# Minibinder variants against a Bifidobacterium putative nitroreductase

The target was the putative nitroreductase TM1586 domain-containing protein from Bifidobacterium.

Target sequence: MKLSEATRVRHAVRRYTEEPIAQNVADELEEIILQCNTDGGLHMELKLNDPAAFDDYSTAYGVYKNARNLVIIVSDGTPDTDERCGYYGAQVLLKATQLGLDTAWIRQVDQPLAKGESESDEPLRFAIVLGYGVGHGHPHRSRDYDQVASVPEGMSAPDWFRNGVEVALLAPTSLGQQSFTFVLQSDGRTVEAKPGPSTCGYTDLGIAKYHFEIGAGPEAGFGWA

Starting binder sequence: MSEEERRRRFKEAKKVKKILLKMDKTLYELQQKMKSGEATEEEKEFYKALRKAFIALQAAMLDKYPEFDFSDFDGLENEPDD

The predicted pose of the binder on its target:
């Protein structure tokens, strides 16, 4: 399926079958992970058939069924790294969707908070759960375009900008907050992407920015502010 | 489950999600104070306690209302109360 179709069919899935991920699918996942790690300066790691890897994540509370495959994503807790984790993690997630896998974002929830200077920039552990779901989830309810986007007074929103925002509203966000905003600048070609006031604000922004790029299309020729 | 029970459970889940959103915002504000060095020791201890409560409540919500996605509640603040 096309990447734009993947953005429409992707939903959070928390209940999985025991069907294993075939080696050819795993190889394609490893390939996109390697490319994204290189491009993003990240160290995302695929774990297959490894239920013990979930012990430190929200799945430890018994909410998920048969969660056994994940991509581990670690941020140093800075805005830039959180955003890159979201941006490149979203590429891996949507590739998994194109390969016919179901997914969900999870965050490490049991990590102790405090270590000296690390308290101010507490490392964040995210993961993407992936596998073959019992179902494929449901479309989330979404905010309206006008709640998350603006253009300069007197300007009509270009089609690429509107399409970018609409696909960004399909993106998964922490608690489904959709707290990001996109502001087209007066040049009509530069977009400011702003995080919301949320513990995952920059990660959600990165995920949303990648979805925006898909919606805007490769020939839009815009730049991020 | 009857339509009446589903509607009642939806209202309950909506209230819990609103609480989680408020907790996340408070956690965020405390994180900003901690990053700027403005957080008191009292605020740091409150952050730790609130984070544990947030995690537990989120897990409890997901366990109690498996028929609803957190995404299903986006924008519910604008819906009329019954």
């Amino acid at each position: 399926m096309k990447l734009s179709e993947a953005t429409r069919v992707r939903h959070a899935v928390r209940r999985y079958t025991e069907e294993p991920i075939a080696q050819n699918v795993a190889d394609e996942l490893e390939e996109i992970i390697l490319q994204c790690n290189t491009d993003g300066g990240l160290h995302m790691e695929l774990k297959l058939n490894d239920p013990a890897a979930f012990d430190d994540y929200s799945t430890a509370y018994g909410v998920y069924k048969n969660a056994r495959n994940l991509v581990i994503i670690v941020s140093d807790g800075t805005p830039d790294t959180d955003e890159r984790c979201g941006y490149y993690g979203a590429q891996v997630l949507l590739k998994a969707t194109q390969l016919g896998l179901d997914t969900a974002w999870i965050r490490q929830v049991d990590q102790p908070l405090a270590k000296g200077e690390s308290e101010s920039d507490e490392p964040l552990r995210f993961a993407i759960v992936l596998g073959y779901g019992v179902g494929h989830g449901h479309p989330h309810r979404s905010r309206d375009y006008d709640q998350v986007a603006s253009v300069p007074e007197g300007m009509s929103a270009p089609d690429w900008f509107r399409n970018g925002v609409e696909v960004a509203l399909l993106a998964p966000t922490s608690l489904g907050q959709q707290s990001f905003t996109f502001v087209l600048q007066s040049d009509g070609r530069t977009v400011e992407a702003k995080p919301g006031p949320s513990t995952c604000g920059y990660t959600d922004l990165g995920i949303a920015k990648y979805h925006f790029e898909i919606g805007a299309g490769p020939e839009a020729g815009f730049g991020w502010a | 489950m009857s339509e009446e029970e589903r509607r009642r459970r939806f209202k309950e889940a909506k209230k819990v999600k609103k609480i989680l959103l408020k907790m996340d915002k408070t956690l965020y504000e405390l994180q900003q104070k901690m990053k700027s060095g403005e957080a008191t020791e009292e605020e740091k201890e409150f952050y730790k306690a609130l984070r544990k409560a947030f995690i537990a409540l989120q897990a409890a919500m997901l366990d109690k209302y498996p028929e609803f996605d957190f995404s299903d509640f986006d924008g519910l603040e604008n819906e009329p109360d019954d």

Every structure and every effect on binding described here was predicted by computation, not measured.

## Mutant 1: aspartate 69 to tryptophan, aspartate 74 to threonine

Both swaps fell in the binder's C-terminal loop, where Asp69 had formed a salt bridge with target Arg14 and Asp74 had rested against target Arg141 and Gly176. In the prediction, the pair seemed to help binding, and the mutant became the running best.

The binder shifted. Its Trp69 made a backbone hydrogen bond to target Arg14 and leaned on target Leu175, while Thr74 met target Ala12. Extra nonpolar contact may have helped, but neither swap could be credited alone.

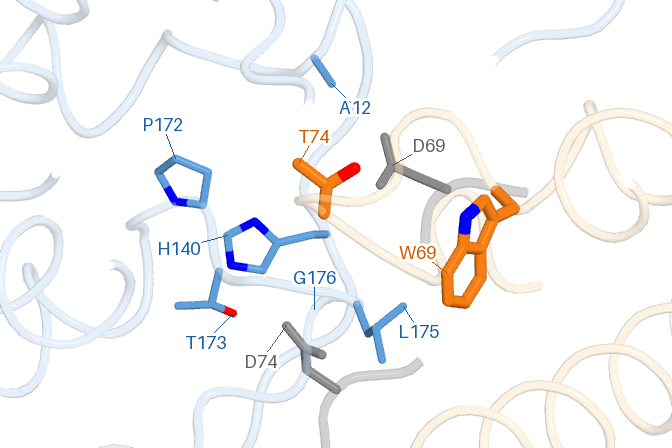
Aspartate 69 to tryptophan and aspartate 74 to threonine, with the old binder laid onto the new pose, old side chains gray, new ones orange, and target residues including Ala12, Leu175 and Gly176 blue. These views use one predicted model apiece and draw its polar contacts as dashes; the text counts only contacts that most of the models share.

## Mutant 2: aspartate 72 to alanine

In the same binder loop, Asp72 had shared a backbone-to-backbone hydrogen bond with target Leu175. Carrying alanine there, the binder was predicted to bind worse than the running best, so aspartate stayed.

The backbone bond survived, but binder Lys25 lost touch with target Pro197, as did binder Leu62 with target Thr59. The local contacts did not explain the decline, though aspartate may have helped shape the loop.

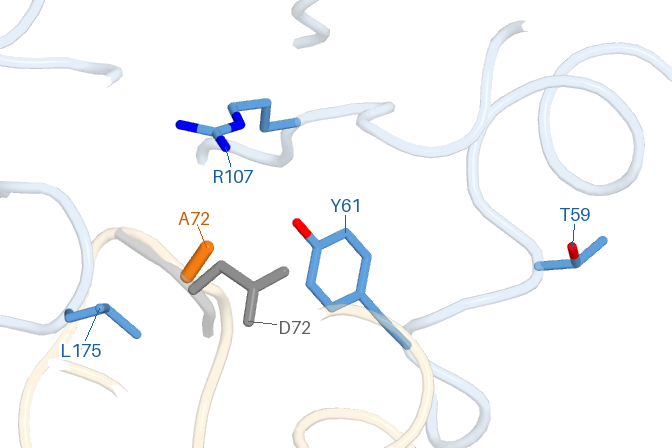
Aspartate 72 to alanine, with target Thr59, Tyr61, Arg107 and Leu175.

## Mutant 3: tryptophan 69 to aspartate, phenylalanine 70 to tyrosine

Binder Trp69 had engaged target Arg14 and Leu175, and its loop neighbour Phe70 had lain against target Arg14 and His138. The predicted affinity of this mutant, set against the running best, came out behind, and neither swap was kept.

The pose moved, with Asp69 regaining its salt bridge to target Arg14 and Tyr70 settling on target Leu175. The added hydroxyl may have been poorly accommodated, although the tyrosine was never tested alone.

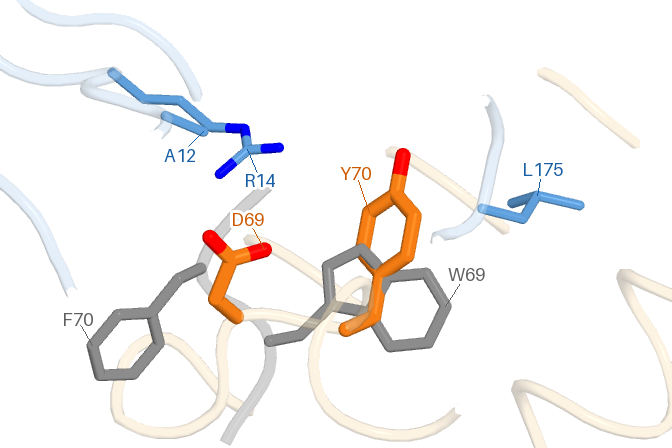
Tryptophan 69 to aspartate and phenylalanine 70 to tyrosine, with the old binder laid onto the new pose beside target Ala12, Arg14 and Leu175.

## Mutant 4: aspartate 24 to lysine, leucine 62 to isoleucine

On binder helix 1, Asp24 had hydrogen-bonded to target Gln177, Ser198 and Thr199. On helix 2, Leu62 had touched target Thr59. These swaps seemed to hurt predicted binding severely and were dropped.

The mutant could not be placed reliably on the target, leaving its contacts unknown. Lysine was the likelier cause, since its long, positive side chain cannot accept hydrogen bonds as a carboxylate does, but the isoleucine could have contributed.

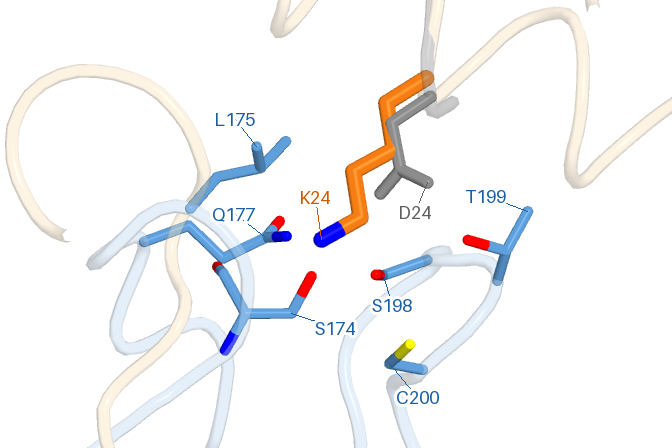
Aspartate 24 to lysine, with the mutant laid onto the earlier pose near target Gln177, Ser198 and Thr199.

## Mutant 5: lysine 25 to arginine

Lys25, on binder helix 1, had rested on target Pro197. With arginine in its place, the binder was predicted to bind better than the running best, which it replaced.

Arg25 met the same proline, but the pose shifted. Binder Lys17 gained a hydrogen bond to the backbone of target Leu175, and binder Lys14 no longer sat near the like charge of target Arg141. Because the swap preserved charge, the benefit plausibly came from the broader guanidinium group and the reseating that accompanied it.

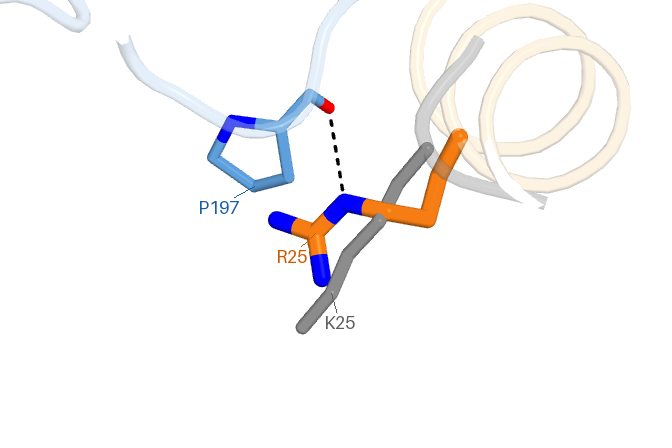
Lysine 25 to arginine, beside target Pro197.

## Mutant 6: lysine 17 to tryptophan, tryptophan 69 to aspartate

Lys17, on binder helix 1, had hydrogen-bonded to the backbone of target Leu175, while Trp69 in the loop had covered target Ala12, Val13, Arg14 and His138. The mutant's computed affinity came out ahead of the running best, and both swaps were carried forward.

Trp17 kept the bond, which an indole NH can donate, and Asp69 again paired with target Arg14. Binder Asp63 also gained a salt bridge with target Lys65. Two fewer units of positive charge may have suited this basic region of the target, though the swaps were not separated.

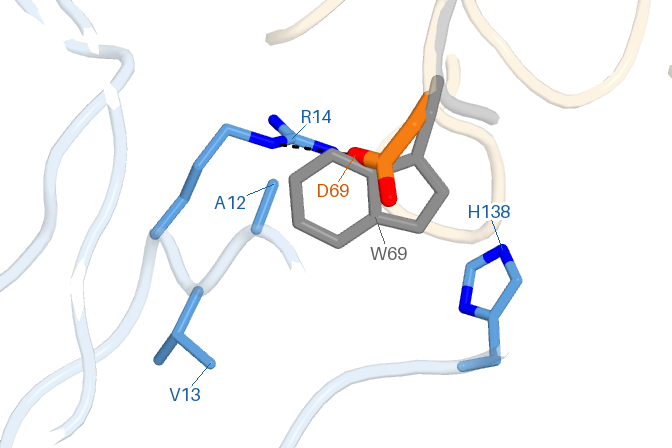
Tryptophan 69 to aspartate, with target Ala12, Val13, Arg14 and His138.

## Mutant 7: glutamine 31 to glutamate, arginine 51 to tyrosine

Gln31, on binder helix 1, had touched target Thr199. Arg51, on helix 2, had lain against target Val109 and formed salt bridges with target Asp110 and Glu122. The swaps seemed not to matter for predicted binding, and the running best stood.

Glu31 kept the threonine contact, and Tyr51 both touched target Val109 and hydrogen-bonded to its backbone. The lost salt bridges may have been worth little, as is common where water competes for the charges.

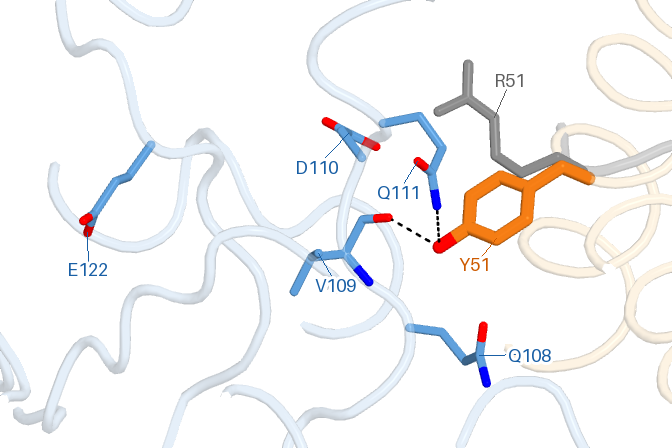
Arginine 51 to tyrosine, near target Val109, Asp110 and Glu122.

## Mutant 8: aspartate 69 to methionine

Asp69, in the binder loop, had been paired with target Arg14. Carrying methionine, the binder was expected to bind like the running best, and the swap was not adopted.

Met69 gave up the salt bridge and lay against target His138 and His140. The position apparently could trade a charge pair for side-chain packing at little cost.

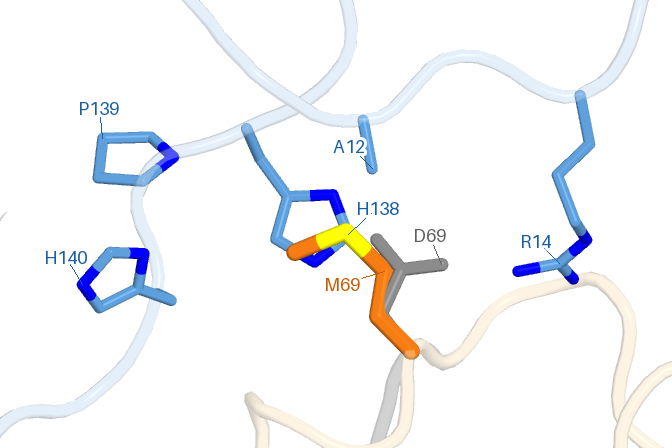
Aspartate 69 to methionine, near target Arg14, His138 and His140.

## Mutant 9: leucine 62 to glutamate, threonine 74 to isoleucine

Leu62, on binder helix 2, had contacted target Arg14 and Val63. In the loop, Thr74 had nestled against target Arg141, Ser142 and Gln178 and hydrogen-bonded to the backbone of target Gly176. Set against the running best, the modelled affinity came out behind, and both swaps were discarded.

Glu62 formed a salt bridge with target Arg14 but placed a charge beside nonpolar target Val63. Ile74, lacking a hydroxyl, lost the bond to target Gly176. Either change could have outweighed the new contacts.

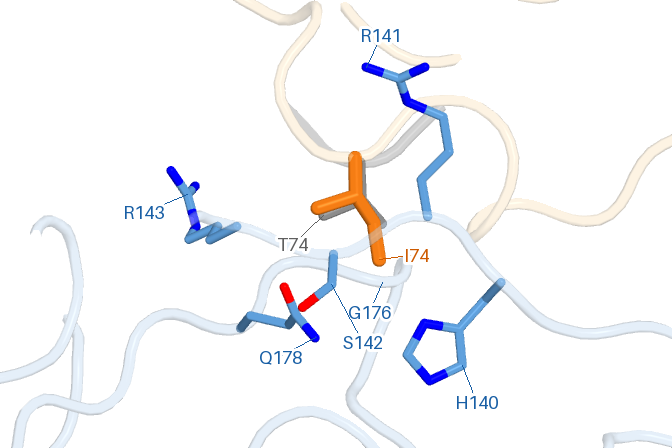
Threonine 74 to isoleucine, among target Arg141, Ser142, Gly176 and Gln178.

## Mutant 10: leucine 27 to arginine

Leu27, on binder helix 1, had only grazed target Thr199. Arginine there seemed to make no real difference to predicted binding and was not kept.

Arg27 hydrogen-bonded to target Gln108 and sat more fully against target Thr199. Those gains may have been offset as binder Asp24 lost packing with target Ser198, and binder Gln58 with target Leu175.

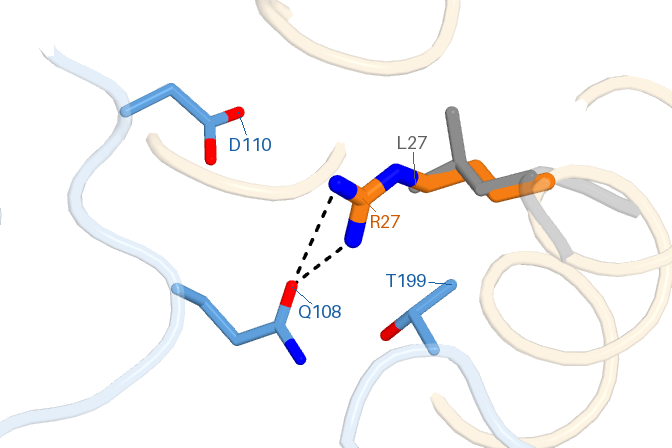
Leucine 27 to arginine, with target Gln108, Asp110 and Thr199.

## Mutant 11: lysine 44 to glutamine

Lys44, on binder helix 2, had made no lasting contact with the target. With glutamine, the binder was modelled to bind like the running best, which stayed in place.

Gln44 found no steady partner either, so the position probably lay outside the working interface.

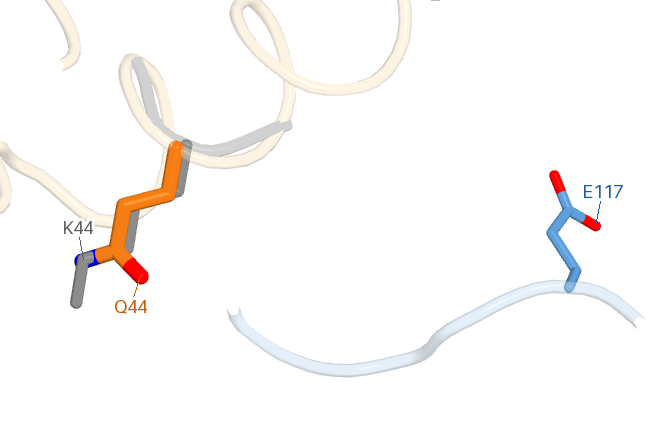
Lysine 44 to glutamine, with target Glu117.

## Mutant 12: arginine 25 to leucine, lysine 44 to arginine

Arg25, on binder helix 1, had leaned on target Pro197, whereas Lys44 on helix 2 had lacked a steady partner. The predicted affinity came out even with the running best, and neither swap went forward.

Leu25 kept the proline contact, and Arg44 merely brushed target Ser120. With arginine ahead of lysine and leucine tolerated here, fit against the proline seemed more relevant than charge, although the second swap blurred the comparison.

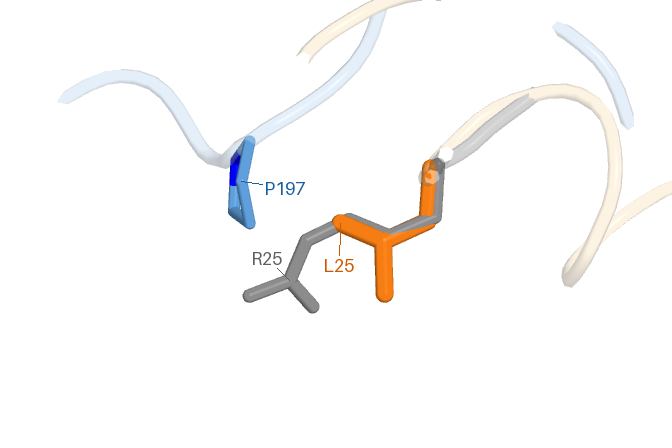
Arginine 25 to leucine, beside target Pro197.

## Mutant 13: glutamine 31 to histidine, isoleucine 55 to histidine

Gln31, on binder helix 1, had met target Thr199, and Ile55 on helix 2 had met target Thr59 and Gln108. The histidines seemed not to matter for computed binding and were left out.

His31 hydrogen-bonded to the backbone of target Ser120 and touched target Glu122, while His55 lay on target Val109. Both found substitute partners, which suggested room for different side chains.

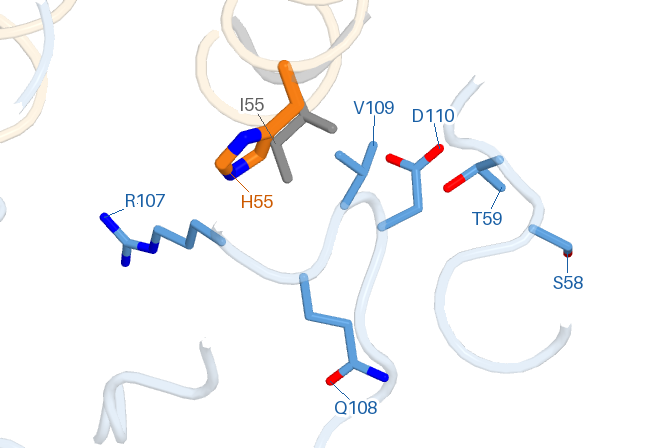
Isoleucine 55 to histidine, near target Thr59, Gln108 and Val109.

## Mutant 14: phenylalanine 68 to serine

Phe68, in the binder loop, had hydrogen-bonded through its backbone to target Arg14. Carrying serine, the binder was predicted to bind much like the running best, so phenylalanine stayed.

Ser68 retained only a glancing contact with that arginine. Neither the ring nor the backbone bond appeared essential.

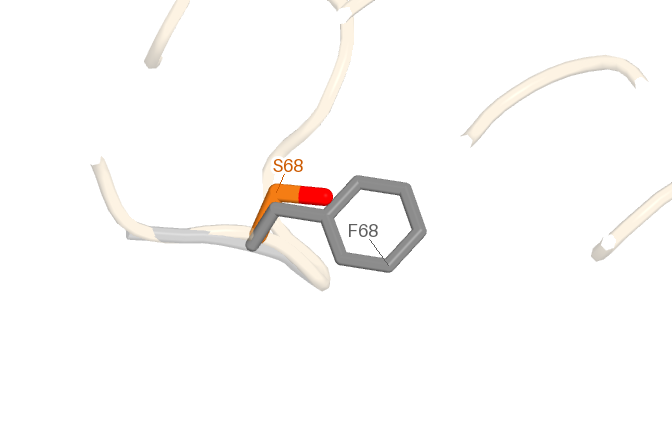
Phenylalanine 68 to serine, with no target residue close enough to be drawn.

## Mutant 15: aspartate 24 to tyrosine, phenylalanine 70 to lysine

Asp24, on binder helix 1, had held its hydrogen bonds to target Gln177, Ser198 and Thr199, and Phe70 in the loop had rested on target Leu175. The predicted affinity came out far behind the running best, and the mutant was set aside.

In a shifted pose, Tyr24 hydrogen-bonded to target Ser174, Ser198 and Thr199, but no longer to Gln177. Lys70 brought a positive charge close to target Arg14. A bulky ring in a site suited to aspartate, charge repulsion, or both probably caused the loss.

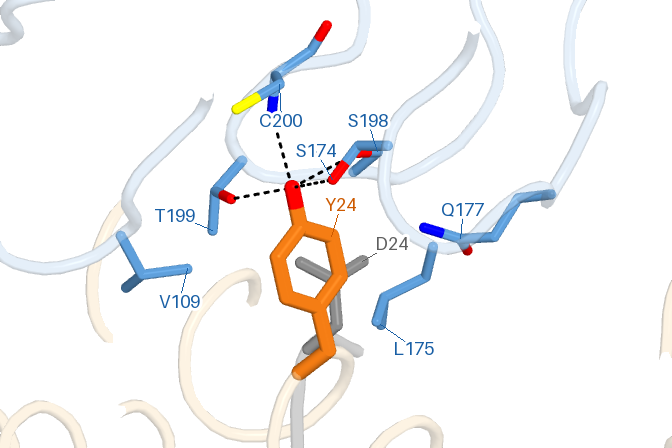
Aspartate 24 to tyrosine, among target Ser174, Gln177, Ser198 and Thr199.

## Mutant 16: arginine 51 to tyrosine

Arg51, on binder helix 2, had touched target Val109 and paired with target Asp110 and Glu122. On its own, this swap seemed not to matter for predicted binding, and it was not retained.

Tyr51 hydrogen-bonded to the backbone of target Gln108, and binder Ile55 picked up contact with target Val109. As in mutant 7, the salt bridges appeared replaceable.

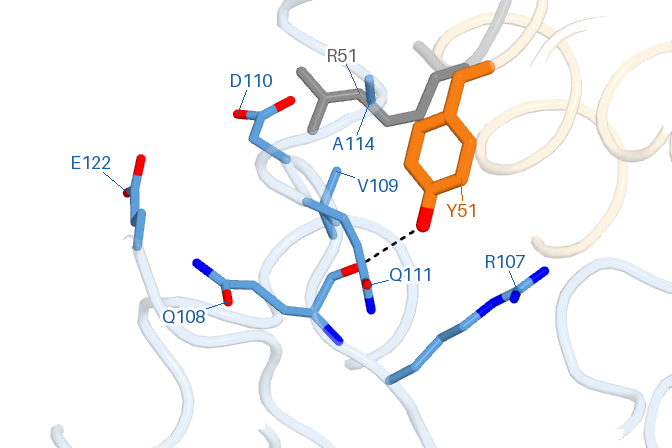
Arginine 51 to tyrosine, with target Gln108, Val109, Asp110 and Glu122.

## The final design

Mutant 6 was the best overall, with predicted binding far better than that of the starting binder. It differed from the start by lysine 17 to tryptophan, lysine 25 to arginine and aspartate 74 to threonine, position 69 having returned to aspartate. Its interface was modelled with confidence.

Final binder sequence: MSEEERRRRFKEAKKVWKILLKMDRTLYELQQKMKSGEATEEEKEFYKALRKAFIALQAAMLDKYPEFDFSDFTGLENEPDD

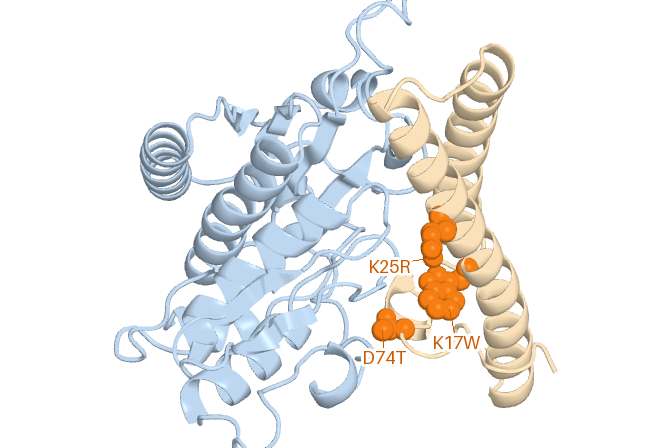
The whole final complex, with the target pale blue, the binder pale orange and the side chains that differ from the start as orange spheres.

## What the predictions favored against this target

The predictions favored a binder that surrounded target Leu175 with mostly nonpolar side chains, here Leu20, Leu21, Phe54 and Phe70, while Trp17 hydrogen-bonded to its backbone. Next to this cluster they favored a compact hydrogen-bond acceptor, binder Asp24, facing target Gln177, Ser198 and Thr199. Both mutants that replaced it fell far behind, though each carried a second swap. At binder position 25, against target Pro197, arginine was preferred to lysine, and leucine appeared acceptable.

In the binder loop, the favored residues were Phe70, Asp72 and Thr74. In the final model, Asp72 hydrogen-bonded to target His138, and the small hydroxyl-bearing Thr74 to the backbone of target Gly176. Binder positions 27, 31, 44, 51, 55, 68 and 69 tolerated alternatives, and gaining or losing a salt bridge was a poor guide to predicted affinity.

The predictions argued against alanine at binder position 72. Less certainly, because the swaps came in pairs, they also argued against a bulky or positive residue at 24, lysine or tyrosine at 70, and glutamate in place of leucine at 62 together with isoleucine at 74.